# A nanobody interface with the Tsr0427 protein

The target is the Tsr0427 protein from Cyanophyceae.

Target sequence: MISKCFDDGPANVILDLSKIEFIDSSGLGILVQLAKKAQERQGQLQIVTNPRVTQTVKLVRLENFLSLQPDLATAIAKISGESPSQ

Starting nanobody, numbered sequentially along the chain: QVKLQESGGGLVQPGESLTLSCAVSVRDLSDYVMGWYRQAPGKQREMVASIFAFGFTIYLDSVKGRFTVSRDNTKNTVKLQMNSLKPEDTAIYYCNAIRLSPSEPGEYWGQGTQVTVSS

A model of the two together, with the target as the first chain:
């Protein structure tokens, strides 16, 4: 049984963390895992953040592994920029 | 007060291995994101490996497949197994601990251990 053709429909995900006040180490680990899985499926994980979550992400040096956006509109624009000419 | 003590550095030949160890003076290591950073002469400090409390790991691309980070929350130790060492790996290696807590946040560093890979 051979299949190199997984049909990985669009795997773009927006995760809205704008209303949380705190994220712990296990939550950060899950975010990185999700971002890597999205990339493997040729999609994106875009994270709507707030200043406190952003500060935490920077503290653990994850800002270059996670795509953080200040609001939902910006996160949507990032995903739309990868859509083929539609 | 959080104290971090690195050990295991030294001078090695290319292709050899070293194991760095970090003893952490805390009550519960599971409250911390642990990591290894390095700083070579003339360069900025960079993350080499990070390990979260439940075992998720992140590595610098240039060390993937050669370095392995691990933690033992029972012994409050973190280790970095460094295989297939290259001259480019020459640096001071620092253990790092980050407590993510709304009440007691903190970031802590060891004093570093020198790793030198002869060219």
């Amino acid at each position: 049984m051979i299949s190199k053709c997984f049909d990985d429909g669009p795997a773009n995900v927006i995760l809205d963390l704008s209303k949380i006040e705190f994220i712990d180490s296990s939550g950060l680990g899950i975010l990185v895992q999700l971002a890597k899985k999205a990339q493997e499926r040729q999609g994106q994980l875009q994270i709507v953040t707030n200043p406190r979550v952003t500060q935490t992400v920077k503290l653990v040096r994850l800002e270059n592994f996670l795509s953080l956006q200040p609001d939902l509109a910006t996160a949507i624009a990032k995903i739309s920029g990868e859509s083929p000419s539609q | 007060q959080v104290k971090l003590q690195e050990s295991g550095g030294g001078l090695v030949q290319p292709g050899e291995s070293l194991t760095l160890s970090c003893a952490v003076s805390v009550r519960d290591l599971s409250d911390y994101v642990m990591g290894w950073y390095r700083q070579a002469p003339g360069k900025q400090r960079e993350m080499v490996a990070s390990i979260f409390a439940f075992g998720f790991t992140i590595y610098l691309d240039s060390v993937k497949g050669r370095f392995t980070v691990s933690r033992d929350n029972t012994k409050n130790t973190v280790k970095l197994q460094m295989n297939s060492l290259k001259p480019e790996d020459t640096a001071i290696y620092y253990c790092n601990a980050i407590r993510l807590s709304p009440s007691e946040p903190g970031e802590y560093w060891g004093q570093g251990t020198q790793v030198t890979v002869s060219s």

All structures and binding outcomes described here are computed predictions, and none has been measured.

## The CDR2 and CDR3 loops

The first candidate combines F52Y in CDR2 with I98L in CDR3, and modeling suggests that the binder retains its affinity. Phe52 lies against target Ser25 and Leu28, whereas Tyr52 reaches target Val60 and Leu62 and hydrogen-bonds to the Val60 backbone. Meanwhile, Leu98 keeps the contact with target Leu59 but gives up Val60. A gain and a loss may be cancelling, and the starting design remains the current lead.

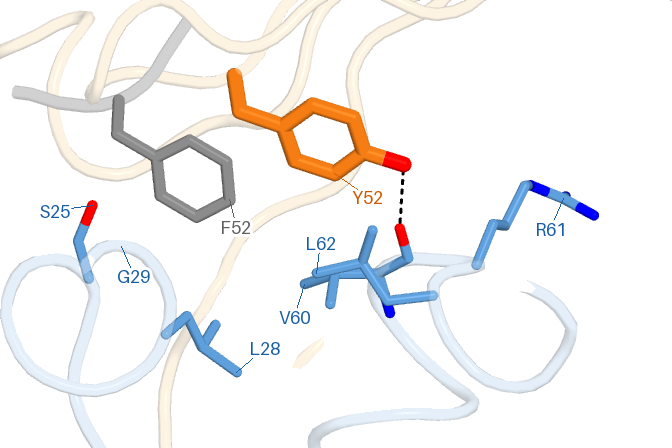
F52Y, with the old side chain in gray, the new one in orange and target residues, including Leu28, Val60 and Leu62, in blue. In every panel, a dashed line is a polar contact in that particular model; the text goes by what most predictions agree on, which may be fewer bonds.

In the variant carrying I58T and S101K, the predicted interaction is preserved. The smaller, polar Thr58 in CDR2 loses the hold of Ile58 on target Leu62 and Phe65, while position 101 in CDR3 only grazes target Phe22 with either side chain. The lost hydrophobic contact has no evident cost, and neither swap is kept.

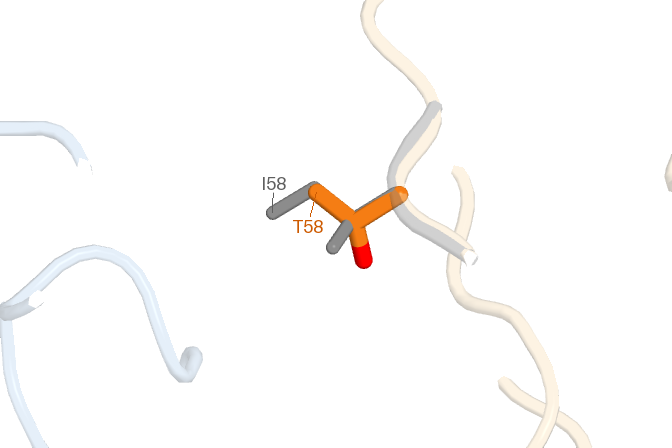
I58T, with the old binder laid onto the new pose and no target residue near enough to be drawn.

After F56I and L100K, predicted binding is greatly reduced. In the current lead, Phe56 touches target Val32, and Leu100 sits among target Asp24, Ser25, Thr56 and Val60. The candidate cannot be placed reliably on the target and is dropped. A charged lysine in a partly hydrophobic site is a plausible cause, although the swaps are not separated here.

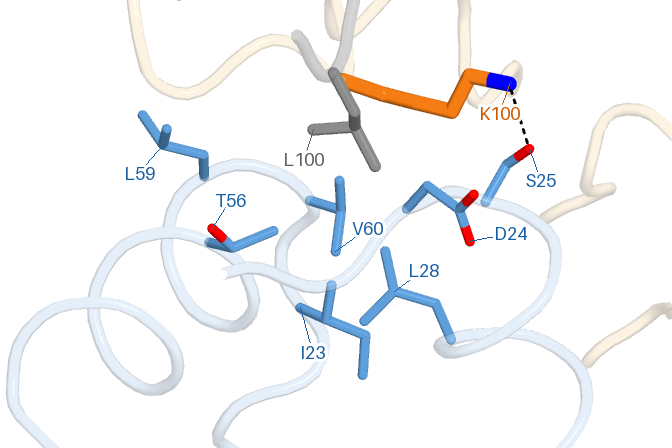
L100K beside target Asp24, Ser25, Thr56 and Val60.

With S101D alone, the binder is predicted to keep about the same affinity. Aspartate, like serine, makes only a glancing contact with target Phe22. Both charges have now been tolerated here, which suggests a peripheral position. The current lead stands.

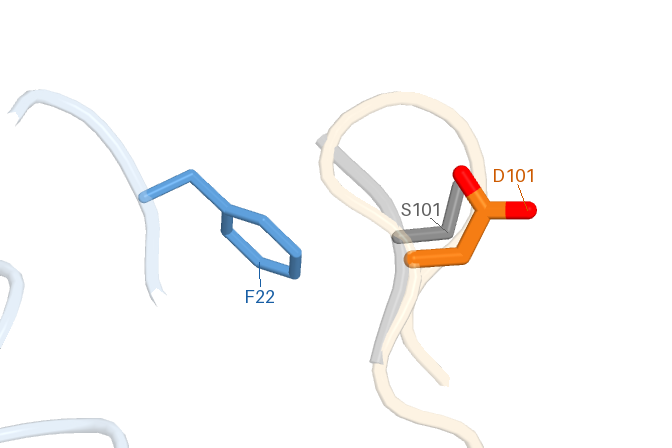
S101D near target Phe22.

## The face around target Leu28 and Val32

When F52Y is made on its own, the modeled interaction is strengthened. The ring again moves from target Ser25 and Leu28 to Val60 and Leu62, and Tyr52 hydrogen-bonds to the Val60 backbone. Binder Leu100 picks up target Leu28, while framework Tyr37 loses target Arg61. Tyrosine probably suits this site by offering a polar tip on a hydrophobic ring, and I98L appears to have masked that benefit earlier. This candidate becomes the current lead.

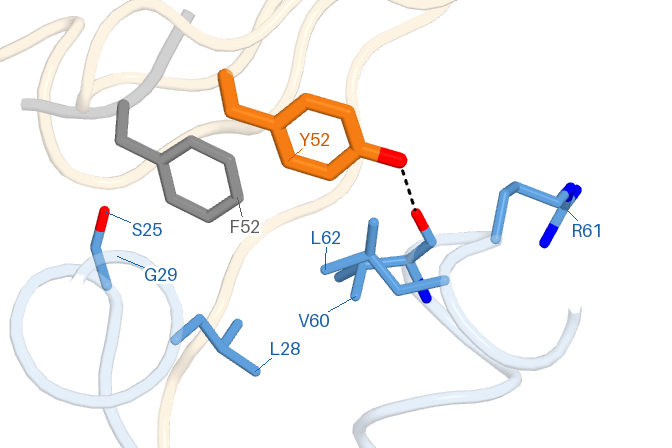
F52Y among target Ser25, Leu28, Val60 and Leu62.

Predicted binding after F56I is essentially unchanged. In the current lead, Phe56 spans target Val32, Lys36, Leu62 and Phe65. The pose shifts, placing Ile56 against target Gly29, Val32 and Gln33, and binder Tyr52 trades its Val60 contacts for target Leu28 and Gly29. The swap is not retained, but its neutrality points toward L100K as the source of the earlier loss.

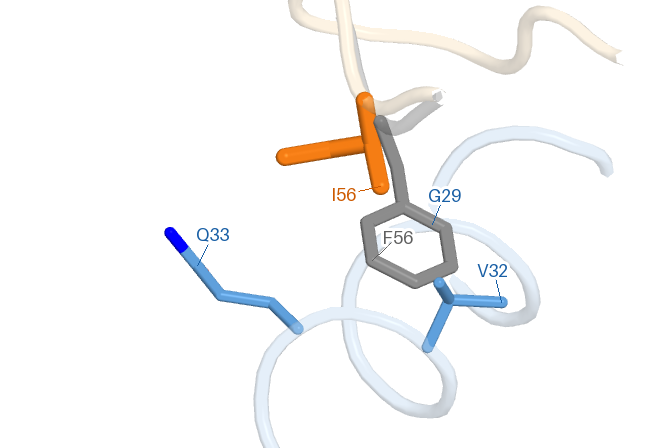
F56I near target Gly29, Val32 and Gln33, with the old binder laid onto the new pose.

Modeling suggests that, upon Y52F and L100F, the binder loses much of its affinity. No dependable pose emerges, so the candidate is discarded. Phe52 lacks the hydroxyl available for bonding to the target's Val60 backbone, and Phe100 may be too bulky for the space leucine occupies between target Ser25, Leu28 and Val60. Both swaps could contribute.

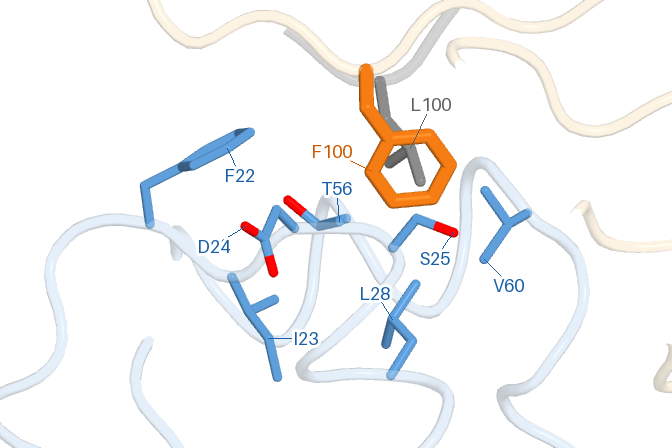
L100F beside target Ser25, Leu28 and Val60.

In the A53G and F54E variant, the predicted interaction is greatly strengthened. Ala53 only brushes target Ser25, but in a shifted pose the Gly53 backbone hydrogen-bonds to that residue, including a main-chain-to-main-chain link. Glu54 has no stable partner, whereas Phe54 covered target Leu28, Gly29 and Val32. Binder Val33 also gains target Ser25, and Tyr37 recovers target Arg61. Removing the methyl group and the ring may let CDR2 approach the helix more closely. Both swaps enter the current lead.

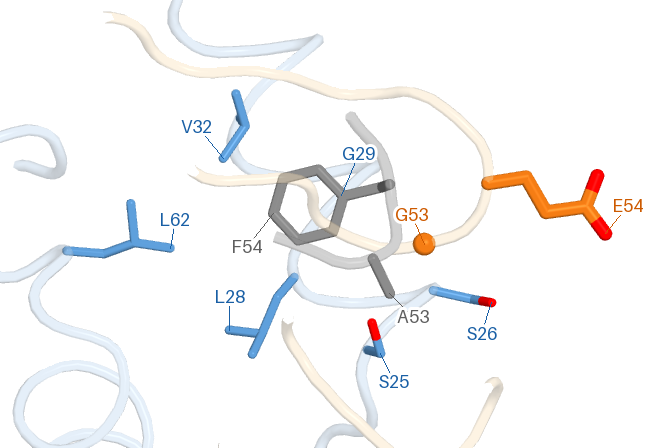
A53G and F54E facing target Ser25, Leu28, Gly29 and Val32.

## Position 52 and the surrounding contacts

After Y52D and E107R, predicted binding falls sharply. Tyr52 now lies in a hydrophobic patch formed by target Leu28, Val32, Val60 and Leu62, while Glu107 in CDR3 forms a salt bridge with target Arg61. The candidate has no trustworthy pose and is rejected. Either swap could account for this, since aspartate would bury a charge and arginine would face a like charge.

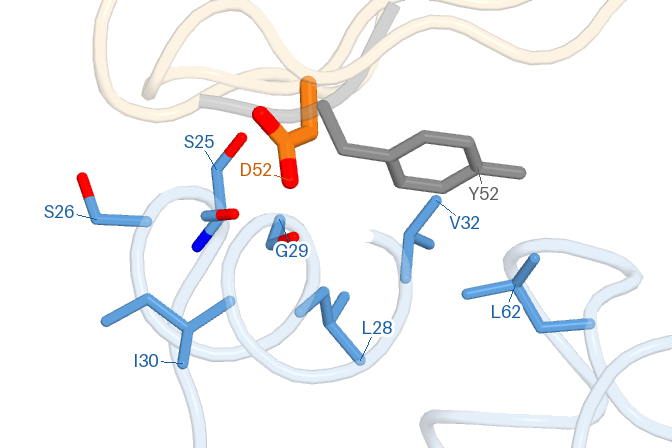
Y52D near target Leu28, Val32 and Leu62, with the variant laid onto the earlier design's pose.

Upon Y52W and I58P, the binder is predicted to lose a great deal of affinity. Trp52 still meets target Leu28, Val60 and Leu62, but loses Val32 and the hydrogen bond. Pro58 gives up the contacts of isoleucine with target Val32 and Phe65, and binder Gly53 loses its main-chain pairing with target Ser25. The larger ring or the constrained proline backbone may displace CDR2. Neither is carried forward.

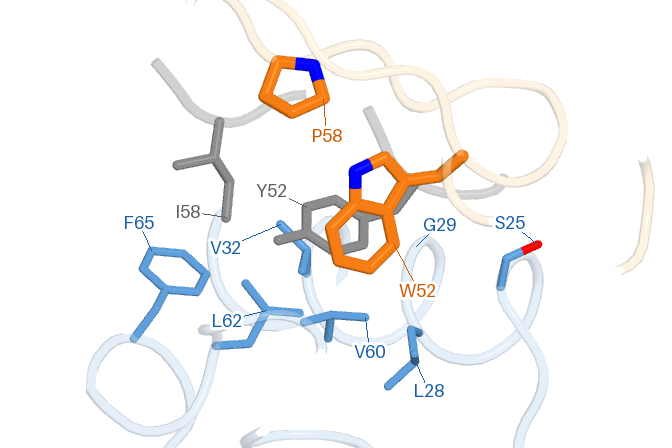
Y52W and I58P opposite target Leu28, Val32, Val60, Leu62 and Phe65.

In the variant with Y52F and G53A, the modeled interaction is much weaker. Phe52 keeps target Leu28 and Leu62 and gains Ser25 and Gly29, but loses Val32 and Val60. The Ala53 backbone still bonds to target Ser25, though the main-chain pairing is gone, as is a hydrogen bond from binder Tyr37 to target Arg61. This is consistent with a close fit that depends on tyrosine and glycine, and both stay in the current lead.

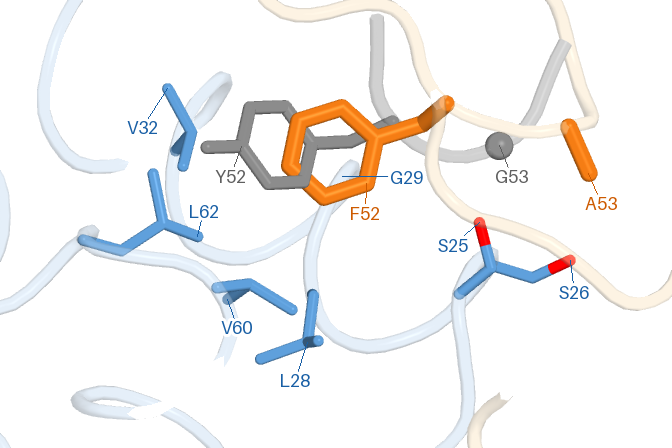
Y52F and G53A near target Ser25, Leu28, Val60 and Leu62.

## The flanks of the interface

Predicted binding after F56A and P105Q is improved. Despite its size, Ala56 keeps the contacts of Phe56 with target Gly29 and Gln33 and adds Val32. In CDR3, Gln105 rests against target Leu59, which proline scarcely reached, and Leu100 moves from target Ser25 and Leu28 to Thr56 and Val60. A small side chain may sit more easily against the helix, or glutamine may supply useful reach. The pair is carried into the current lead.

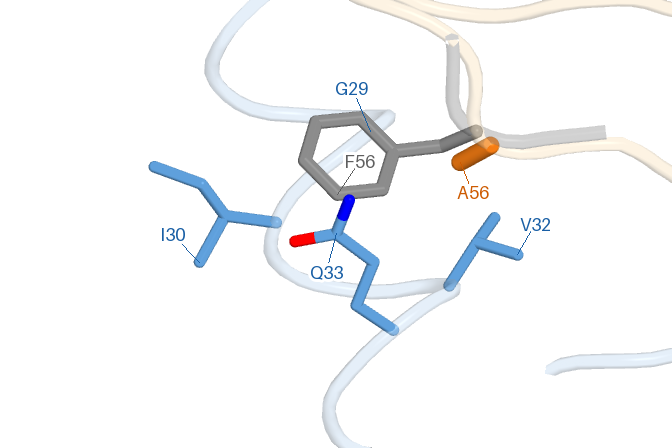
F56A against target Gly29, Val32 and Gln33.

Modeling suggests that, with S101Q and E107K, the binder loses affinity. Gln101 makes fuller contact with target Phe22, but Lys107 lies against target Leu59 and cannot replace the salt bridge from Glu107 to target Arg61. Binder Tyr37 also loses its hydrogen bond to that arginine. Given the earlier tolerance at position 101, the charge reversal is the likelier cause. The candidate is set aside.

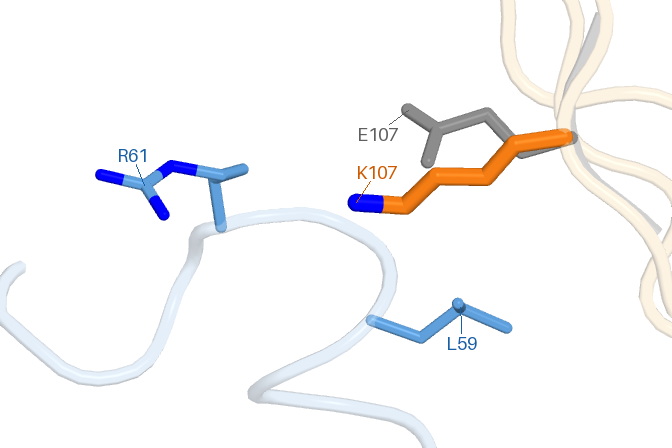
E107K beside target Leu59 and Arg61.

In the E54N and I58L variant, the computed interaction is strengthened. Where Glu54 had no lasting contact, Asn54 lies against target Ser26 and Gly29, bonds to Ser26 through its backbone and also hydrogen-bonds to target Gln33. Leu58 keeps target Phe65 but not Val32 or Leu62, and binder Tyr52 exchanges target Val60, hydrogen bond included, for Gly29. The short, neutral amide seems the likelier source of the gain. This candidate becomes the current lead.

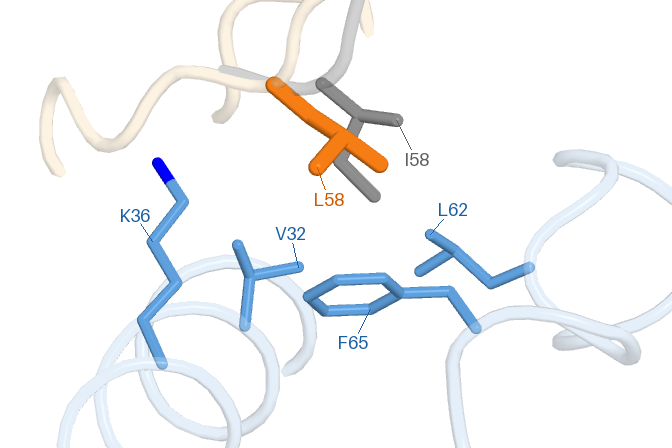
I58L near target Val32, Lys36, Leu62 and Phe65.

After Y52F and N54G, predicted binding is reduced. Phe52 touches the same target residues as tyrosine, namely Leu28, Gly29, Val32 and Leu62. Gly54, however, only skims target Ser26 and loses the hydrogen bonds to Ser26 and Gln33. The contacts therefore implicate the loss of asparagine, although the missing hydroxyl may also matter. The current lead is retained.

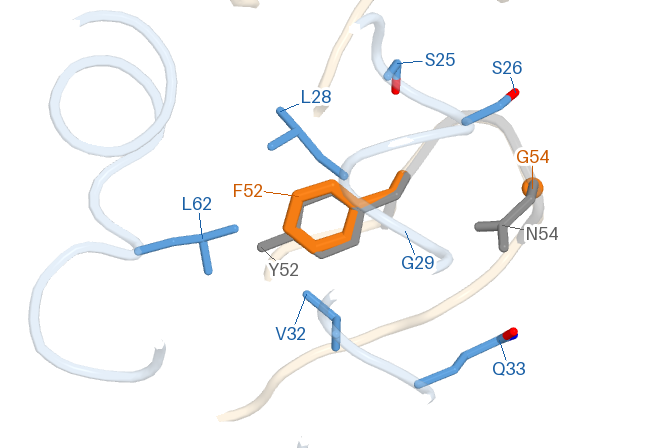
Y52F and N54G along target Ser26, Leu28, Gly29, Val32 and Gln33.

Upon L58F, the binder is expected to retain its affinity. Phe58 adds target Leu62 to the existing Phe65 contact, and framework Met47 reaches target Arg61. Extra hydrophobic contact here brings no clear benefit, just as its loss with threonine had no clear cost. The swap is not adopted.

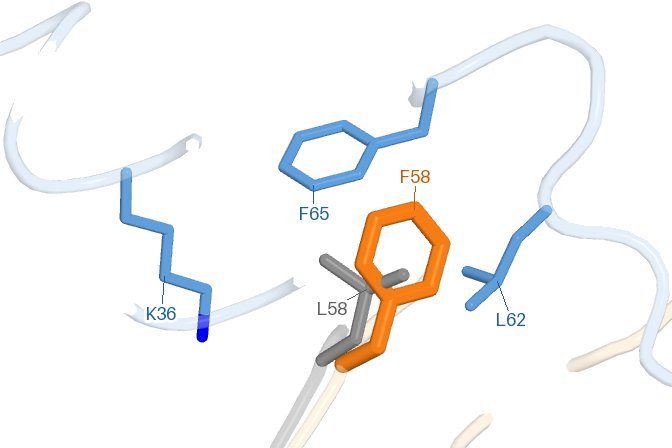
L58F beside target Lys36, Leu62 and Phe65.

In the variant carrying Y52L and N96Y, the predicted interaction is greatly weakened. Leu52 keeps target Leu28, Gly29 and Val32 but falls short of Leu62. In CDR3, Asn96 lightly touches target Arg61, whereas Tyr96 finds no stable partner, and binder Tyr37 loses its packing against that arginine. Leucine may underfill its site, or the new ring may disturb the surroundings of the arginine. The candidate is rejected.

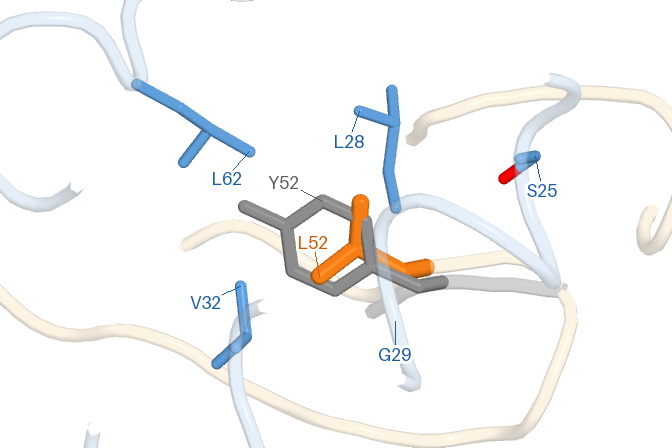
Y52L among target Leu28, Gly29, Val32 and Leu62.

## The assembled interface

The best design overall is the lead established by E54N and I58L. It differs from the start by F52Y, A53G, F54N, F56A, I58L and P105Q, has a confidently modeled interface, and is predicted to bind far better.

Final sequence: QVKLQESGGGLVQPGESLTLSCAVSVRDLSDYVMGWYRQAPGKQREMVASIYGNGATLYLDSVKGRFTVSRDNTKNTVKLQMNSLKPEDTAIYYCNAIRLSPSEQGEYWGQGTQVTVSS

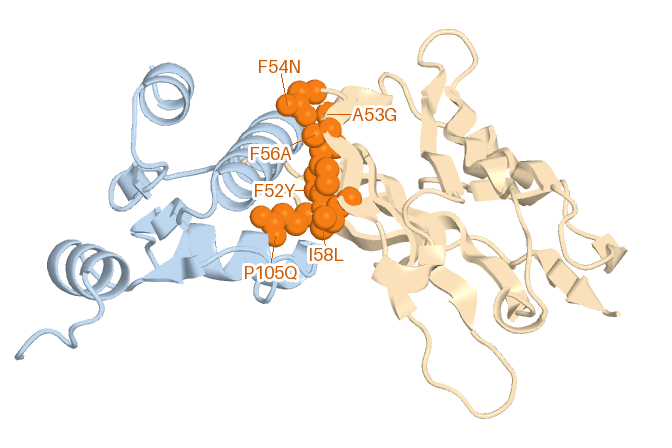
The final complex, with the target in pale blue, the binder in pale orange and side chains that differ from the start as orange spheres.

The predictions favor a CDR2 that lies close along the target helix from Ser25 to Gln33. Binder position 52 prefers tyrosine against target Leu28, Gly29, Val32 and Leu62, even though its hydrogen bond to Val60 does not persist. Glycine at 53 appears to let the backbone pair with target Ser25, asparagine at 54 bonds to target Ser26 and Gln33, and alanine suffices at 56. Position 58, beside target Phe65, accepts several side chains.

In CDR3, the predictions favor Ile98 against target Leu59 and Val60, Leu100 near target Phe22, Asp24 and Thr56, and an acidic residue at 107, which engages target Arg61 together with framework Tyr37. Gln105 adds contact with target Leu59 and a hydrogen bond to Thr56, while position 101 appears permissive.

The changes to avoid are replacing Tyr52, enlarging Gly53, removing the Asn54 side chain, and introducing proline at 58, tyrosine at 96, lysine or phenylalanine at 100, or a positive charge at 107. These cautions come from paired swaps, so each is an inference about its share of a predicted loss.